User: The target is SafC, a pilin outer membrane usher protein from Enterobacteriaceae.

Target sequence: MRVVPTEGAVVEAKFHTRIGARALMTLKREDGSAIPFGAQVIVNGQDGSADLVDTDSQVYLTGLADKGELTVKWGAQQCRVNYHLPAHKGIASLYQMSGLCR

Starting binder: SKTHSVTDKNGEEFTITYRPSPDRLALIYSFVEGTKKAFRSKGMTAVLAQPRLNGNILTINVFYIDKKGKEQELEFSVSLDELN

Predicted structure:
């Protein structure tokens, strides 16, 4: 991986190009509670990096098939999301959607 | 605290202020929050900074509206080891 910084620590940028759709997904648990910052989201069937949940329970996912399953982990907790991509993309050519994690 | 700078394709520089930490999640949290603040301080709005981790390499995808009202994105990566 290679990162090219302009100042501070020198970091090598590494581009992992995944074939598939891009989405911003808001995750919720069955009880309506938020999934915490830094929860790891793993798209089942993909190797490599774990996408991390931001403070708004939102995660940026790439390489998505039209439907699939995610595993979400934090601490000793985990849950699963089954998703279908919506018919239309949202702003910035990203799918914007919700996922119920149970 | 420490700083890290990134430059977009148009030469705009964003200086990210963050707090080093031996706790990986605390470091990532501080860096993500610092990233959002850096973009907002340059007049960008609707700023999202989405982290992805592969080993020690943290990748941030930033989505924002620039000062001209255009939707933009920037992707960059850093080594967590080099942030501390």
């Amino acid at each position: 991986m290679r990162v090219v910084p302009t100042e501070g620590a020198v970091v090598e940028a590494k581009f992992h190009t995944r074939i598939g759709a891009r989405a911003l997904m808001t995750l919720k648990r069955e009880d309506g509670s938020a999934i915490p910052f830094g929860a790891q989201v793993i798209v089942n069937g993909q190797d490599g990096s774990a996408d991390l949940v931001d403070t708004d329970s939102q995660v940026y996912l790439t390489g998505l098939a039209d439907k699939g399953e995610l595993t979400v982990k934090w601490g000793a907790q985990q849950c699963r999301v089954n998703y279908h991509l919506p018919a239309h993309k949202g702003i910035a050519s990203l799918y914007q959607m919700s996922g119920l994690c149970r | 605290s420490k700083t890290h700078s990134v430059t977009d394709k148009n030469g705009e520089e964003f200086t990210i202020t963050y707090r080093p930490s031996p706790d990986r999640l605390a470091l990532i949290y501080s860096f993500v929050e610092g990233t959002k603040k850096a973009f907002r301080s340059k007049g960008m709005t609707a700023v999202l900074a989405q982290p992805r981790l592969n080993g020690n390499i943290l990748t941030i995808n930033v989505f924002y509206i620039d000062k001209k009202g255009k939707e933009q994105e920037l992707e960059f990566s850093v080594s967590l080891d080099e942030l501390n």

All structures and outcomes here are computed predictions about the interface, not measurements.

What does the binder mutation Tyr29Ile do?

Expert: Computed binding goes down, so the starting design remains the current lead. Tyr29, on the binder's helix, rests against target Phe37 and Thr55. Isoleucine keeps only the Phe37 contact, and the binder shifts. Its shorter reach may account for the loss.

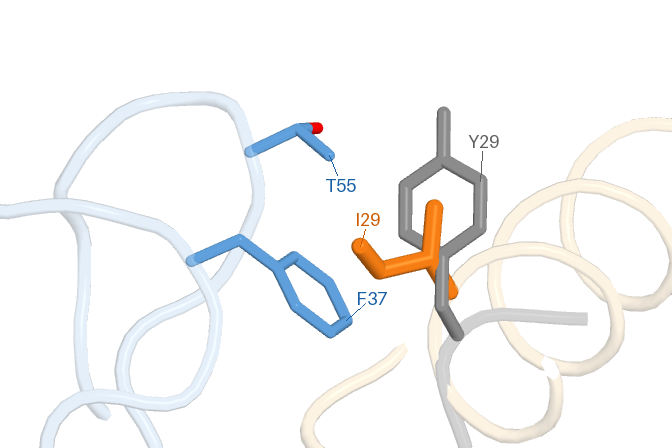
Tyr29Ile beside target Phe37 and Thr55, with the old side chain gray, the new one orange and target residues blue. In every panel, a dashed line is a polar contact in that particular model; a bond that most other predictions lack is treated as absent in the text.

User: What about Ile28Val/Tyr29Leu?

Expert: The modelled interaction gets weaker, and the pair is dropped. Both helix positions still touch target Phe37, but position 28 loses target Leu52 and position 29 loses Thr55. As the binder moves, its Glu33 gains a hydrogen bond to target Thr55, and its Arg52 trades packing against target Ser49 and Asp51 for a salt bridge to Asp51. These polar gains apparently cannot replace the lost packing.

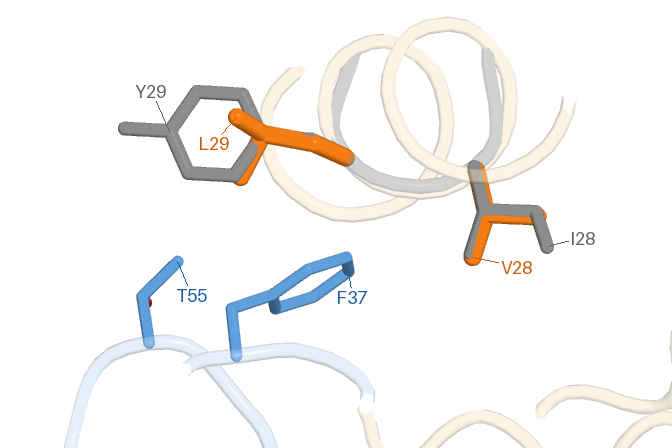
Ile28Val/Tyr29Leu near target Phe37 and Thr55, with the old binder laid onto the new pose.

User: How does Phe63Ala/Glu71Tyr fare?

Expert: It is far inferior by the score and is discarded. In the current lead, Phe63 on strand 4 lies against target Tyr60 and Leu94, while Glu71 on strand 5 touches target Ile91 and hydrogen-bonds to the backbone of Ala92. The variant cannot be placed reliably. Removing the Phe63 ring plausibly empties a hydrophobic contact, but this trial does not separate the mutations.

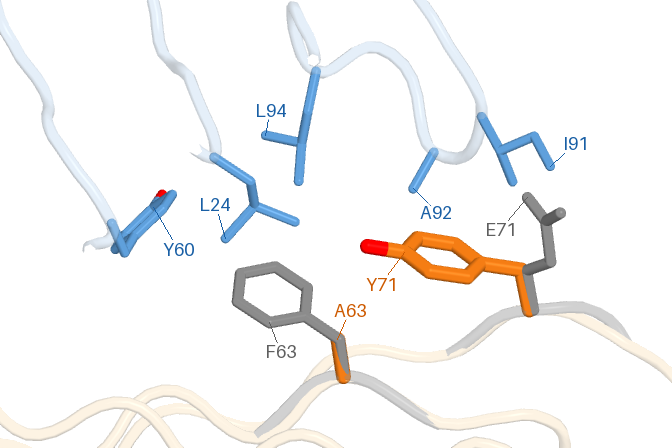
Phe63Ala/Glu71Tyr laid onto the earlier pose, with target Leu24, Tyr60, Ile91, Ala92 and Leu94.

User: And Tyr29Ile/Asn54Ser?

Expert: This pair is predicted to diminish binding, so it is not kept. Ile29 again holds target Phe37 but loses Thr55, and the binder repositions. On strand 3, Ser54 touches target Ser49 as asparagine does, and binder Gln50 gains packing against target Asp54. Since Tyr29Ile is also unfavorable alone, it is the likelier cause.

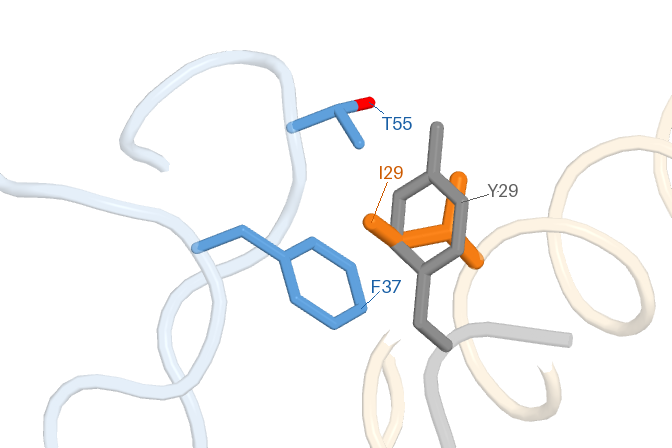
Tyr29Ile with target Phe37 and Thr55.

User: What happens with Ile28Arg?

Expert: The modelled interface deteriorates sharply, and Ile28 stays. That helix residue nestles against target Phe37 and Leu52, whereas the arginine variant finds no dependable docking position. A long, charged side chain probably suits this hydrophobic patch poorly, because burying a charge without a partner is costly.

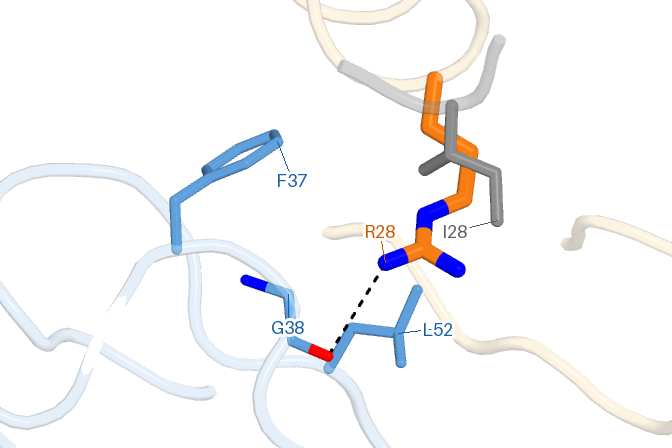
Ile28Arg with target Phe37, Gly38 and Leu52.

User: What does Thr7Val do?

Expert: Computed binding is about the same, so the current lead stands. Thr7, on binder strand 1, has no consistent contact with the target, and valine only grazes target Val3, seemingly too lightly to matter.

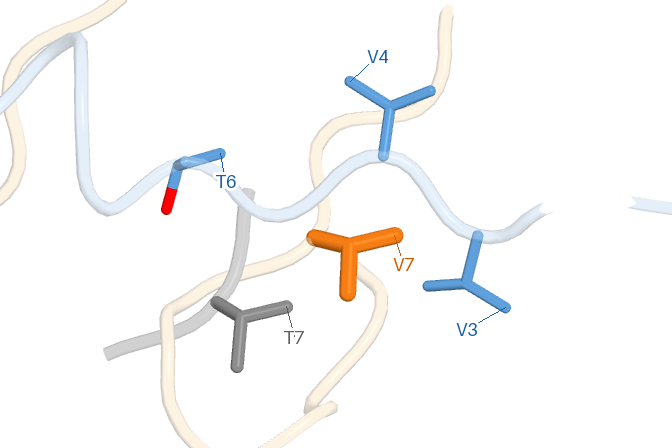
Thr7Val near target Val3, Val4 and Thr6.

User: How about Ser5Asn/Asn54Leu?

Expert: The modelled interaction hardly changes, and neither mutation is kept. Position 5, on strand 1, makes no lasting target contact with either side chain. Leu54 meets target Ser49 just as asparagine does, and binder Gln50 picks up packing against target Asp54. A small polar serine may offer leucine little hydrophobic surface to cover.

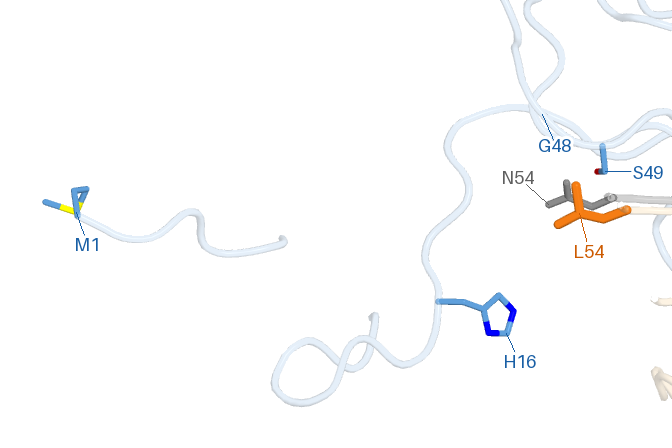
Asn54Leu near target Met1, His16, Gly48 and Ser49.

User: And Leu53Phe?

Expert: Computed binding goes down, so leucine is retained. Leu53, on strand 3, forms a backbone hydrogen bond with target Ala50 and leans on target Leu52. Phenylalanine keeps the Leu52 contact, but the binder shifts and the hydrogen bond disappears. Binder Arg52 also loses target Ser49, though Gln50 gains packing against target Asp54. The bulkier ring may pry the paired backbones apart.

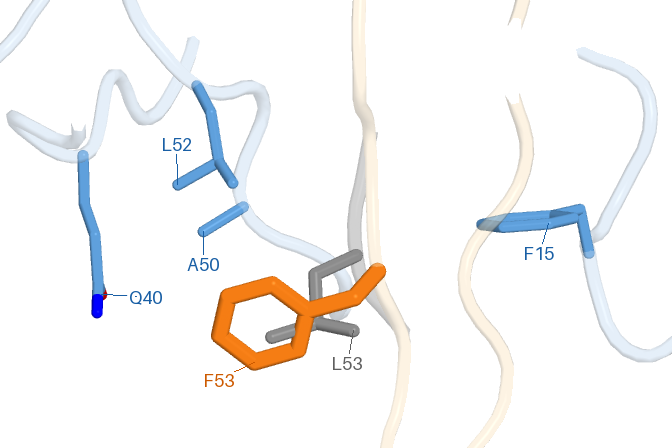
Leu53Phe with target Phe15, Gln40, Ala50 and Leu52.

User: What does Asn61Phe do?

Expert: The modelled interface improves greatly, making this the current lead. Position 61, on strand 4, contacts target Tyr60 before and after, but an aromatic ring probably covers the tyrosine better than a small amide can. Nearby, binder Gln50 gains a hydrogen bond to the Tyr60 backbone, and binder Arg52 gains a salt bridge to target Asp51 and a hydrogen bond to target Thr62.

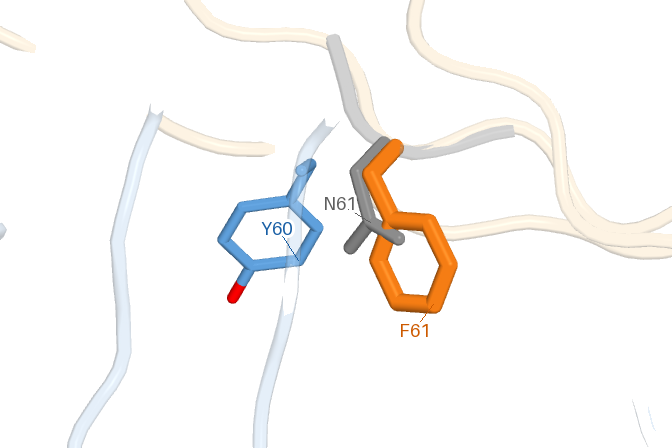
Asn61Phe with target Tyr60.

User: What about Tyr29Lys/Gln50Leu?

Expert: Together they are predicted to boost binding, and both join the current lead. On strand 3, Gln50 touches and hydrogen-bonds to target Asp54 and Tyr60. Leucine gives up those bonds but, with the binder slightly or more widely rearranged, fits against target Leu24, Asp54, Gln58 and Tyr60. Lys29 keeps target Phe37 and loses Thr55, like the earlier replacements there. That suggests the broader packing of Leu50 drives the gain, although neither mutation is tested alone.

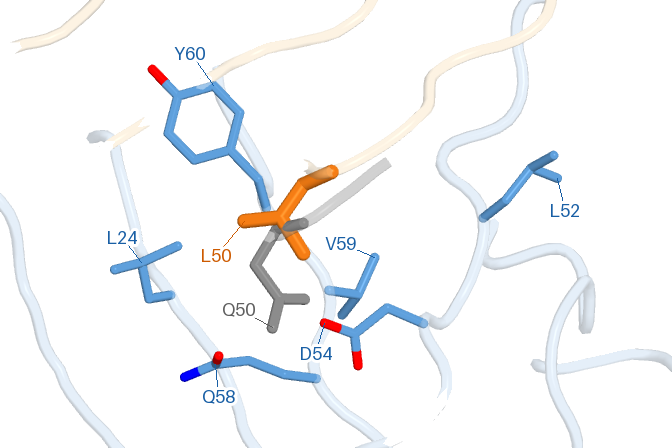
Gln50Leu with target Leu24, Leu52, Asp54, Gln58, Val59 and Tyr60.

User: How does Pro51Tyr/Glu75Gln fare?

Expert: Computed binding goes down steeply, and the pair is rejected. Pro51, on strand 3, sits against target Leu52 and shares a backbone hydrogen bond with it, while Glu75, on strand 5, touches target Lys14. The variant has no trustworthy placement. Tyrosine may be too large for the proline's niche, but Glu75Gln could also contribute.

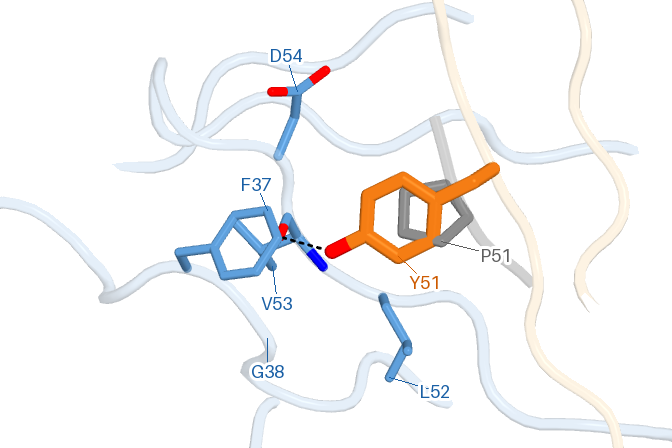
Pro51Tyr with target Phe37, Gly38, Leu52, Val53 and Asp54.

User: And Gln72Arg?

Expert: It is about level by the score and is not carried forward. The binder's placement changes, but neither glutamine nor arginine at this strand 5 position engages the target consistently.

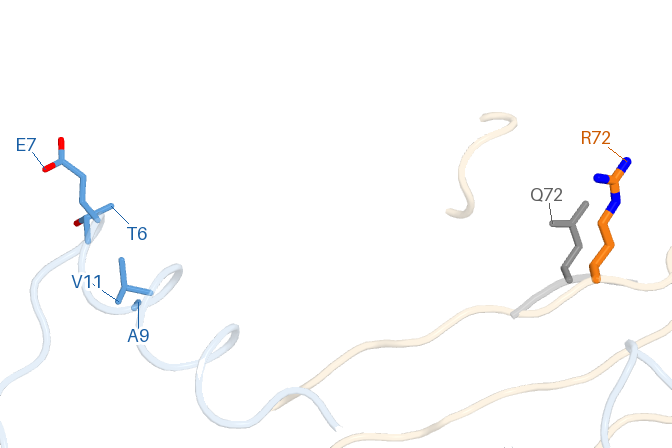
Gln72Arg with target Thr6, Glu7, Ala9 and Val11.

User: What happens with Glu71Phe/Phe76Trp?

Expert: The modelled interaction gets stronger, and this becomes the current lead. Both positions are on strand 5. Glu71 by now touches only target Ile91, whereas Phe71 covers Ile91 and Ala92 as the binder resettles. Position 76 has no persistent target contact either way. A ring on that nonpolar loop is the likelier explanation, though an indirect effect of Trp76 is possible.

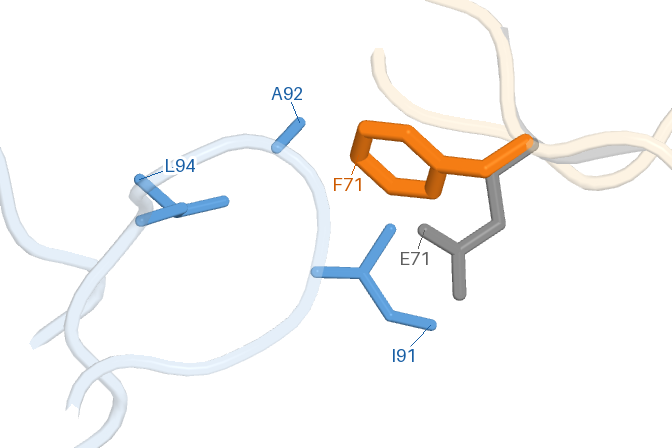
Glu71Phe with target Ile91, Ala92 and Leu94.

User: How about Leu50Phe/Asn54Asp?

Expert: Computed binding holds roughly steady, so the current lead stays. Phe50 keeps leucine's contacts with target Leu24, Asp54, Gln58 and Tyr60 and adds Val59, but binder Leu48 loses target Leu24. The binder's new Asp54 still touches target Ser49. The gained and lost packing may cancel out.

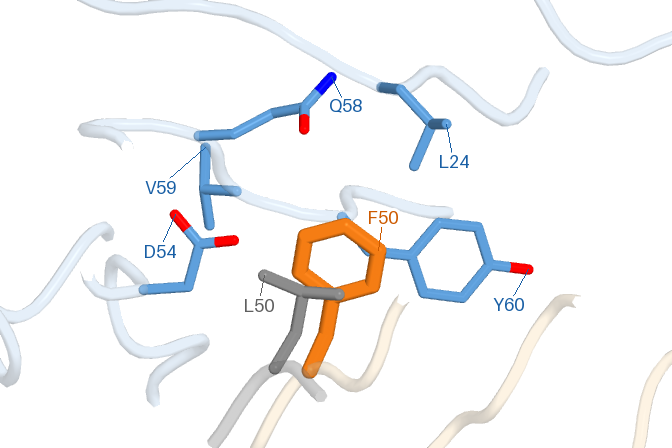
Leu50Phe with target Leu24, Asp54, Gln58, Val59 and Tyr60.

User: What does Glu33Leu/Phe61Gly do?

Expert: The modelled interface deteriorates severely, and both mutations are dropped. On the helix, Leu33 settles against target Thr55, which glutamate only brushes, and binder Lys36 gains a salt bridge to target Asp56. However, Gly61 loses the contact with target Tyr60, and binder Leu48 loses target Leu24. Given the effect of Asn61Phe alone, the missing ring is probably the main cost.

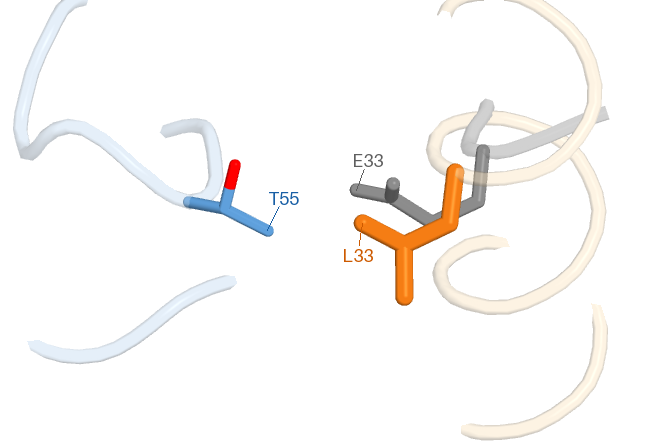
Glu33Leu with target Thr55.

User: And Val6Ile?

Expert: Predicted binding is essentially unchanged, and Val6 stays. Neither side chain at this strand 1 position makes regular contact with the target, so the extra methyl group seems to have nothing to add.

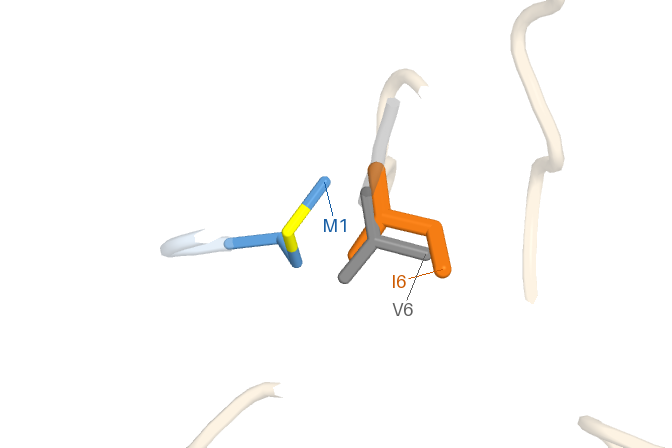
Val6Ile with target Met1.

User: Which design is best overall?

Expert: The current lead, carrying Tyr29Lys/Gln50Leu/Asn61Phe/Glu71Phe/Phe76Trp, is the best, and it is far superior to the start by the score.

Final binder: SKTHSVTDKNGEEFTITYRPSPDRLALIKSFVEGTKKAFRSKGMTAVLALPRLNGNILTIFVFYIDKKGKFQELEWSVSLDELN

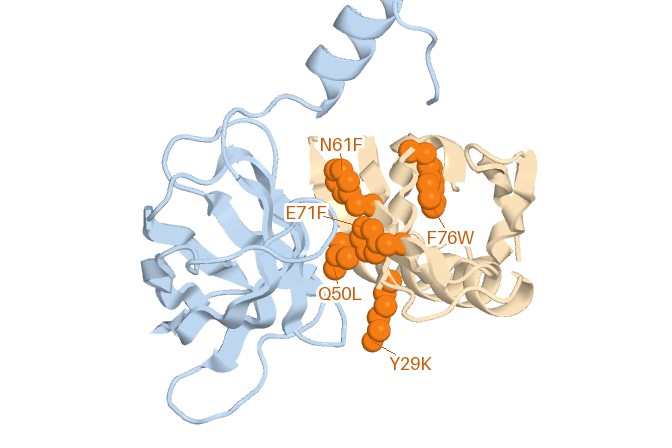
The final complex, with the target pale blue, the binder pale orange and side chains that differ from the start as orange spheres.

User: What does this target want from a binder?

Expert: The predictions favor hydrophobic packing around a paired strand. The clearest preference is for an aromatic ring at binder position 61, against target Tyr60. Around it, Phe63 covers target Leu24, Tyr60 and Leu94, and Leu48 meets target Leu24. Leucine or phenylalanine appears to suit position 50, and phenylalanine suits position 71 by target Ile91 and Ala92, though that evidence comes from paired mutations.

Binder Pro51 and Leu53 supply backbone hydrogen bonds to target Leu52 and Ala50. On the helix, Ile28 spans target Phe37 and Leu52, with positions 29 and 32 also on Phe37. Charged residues complete the modelled interface, binder Arg52 pairing with target Asp51 and binder Glu73 with target Arg22.

The predictions argue against arginine at 28, isoleucine at 29, a bulky ring at 53 and probably at 51, and most likely against stripping the rings from 61 or 63. They are largely indifferent to the changes tried at binder positions 5, 6, 7, 54 and 72.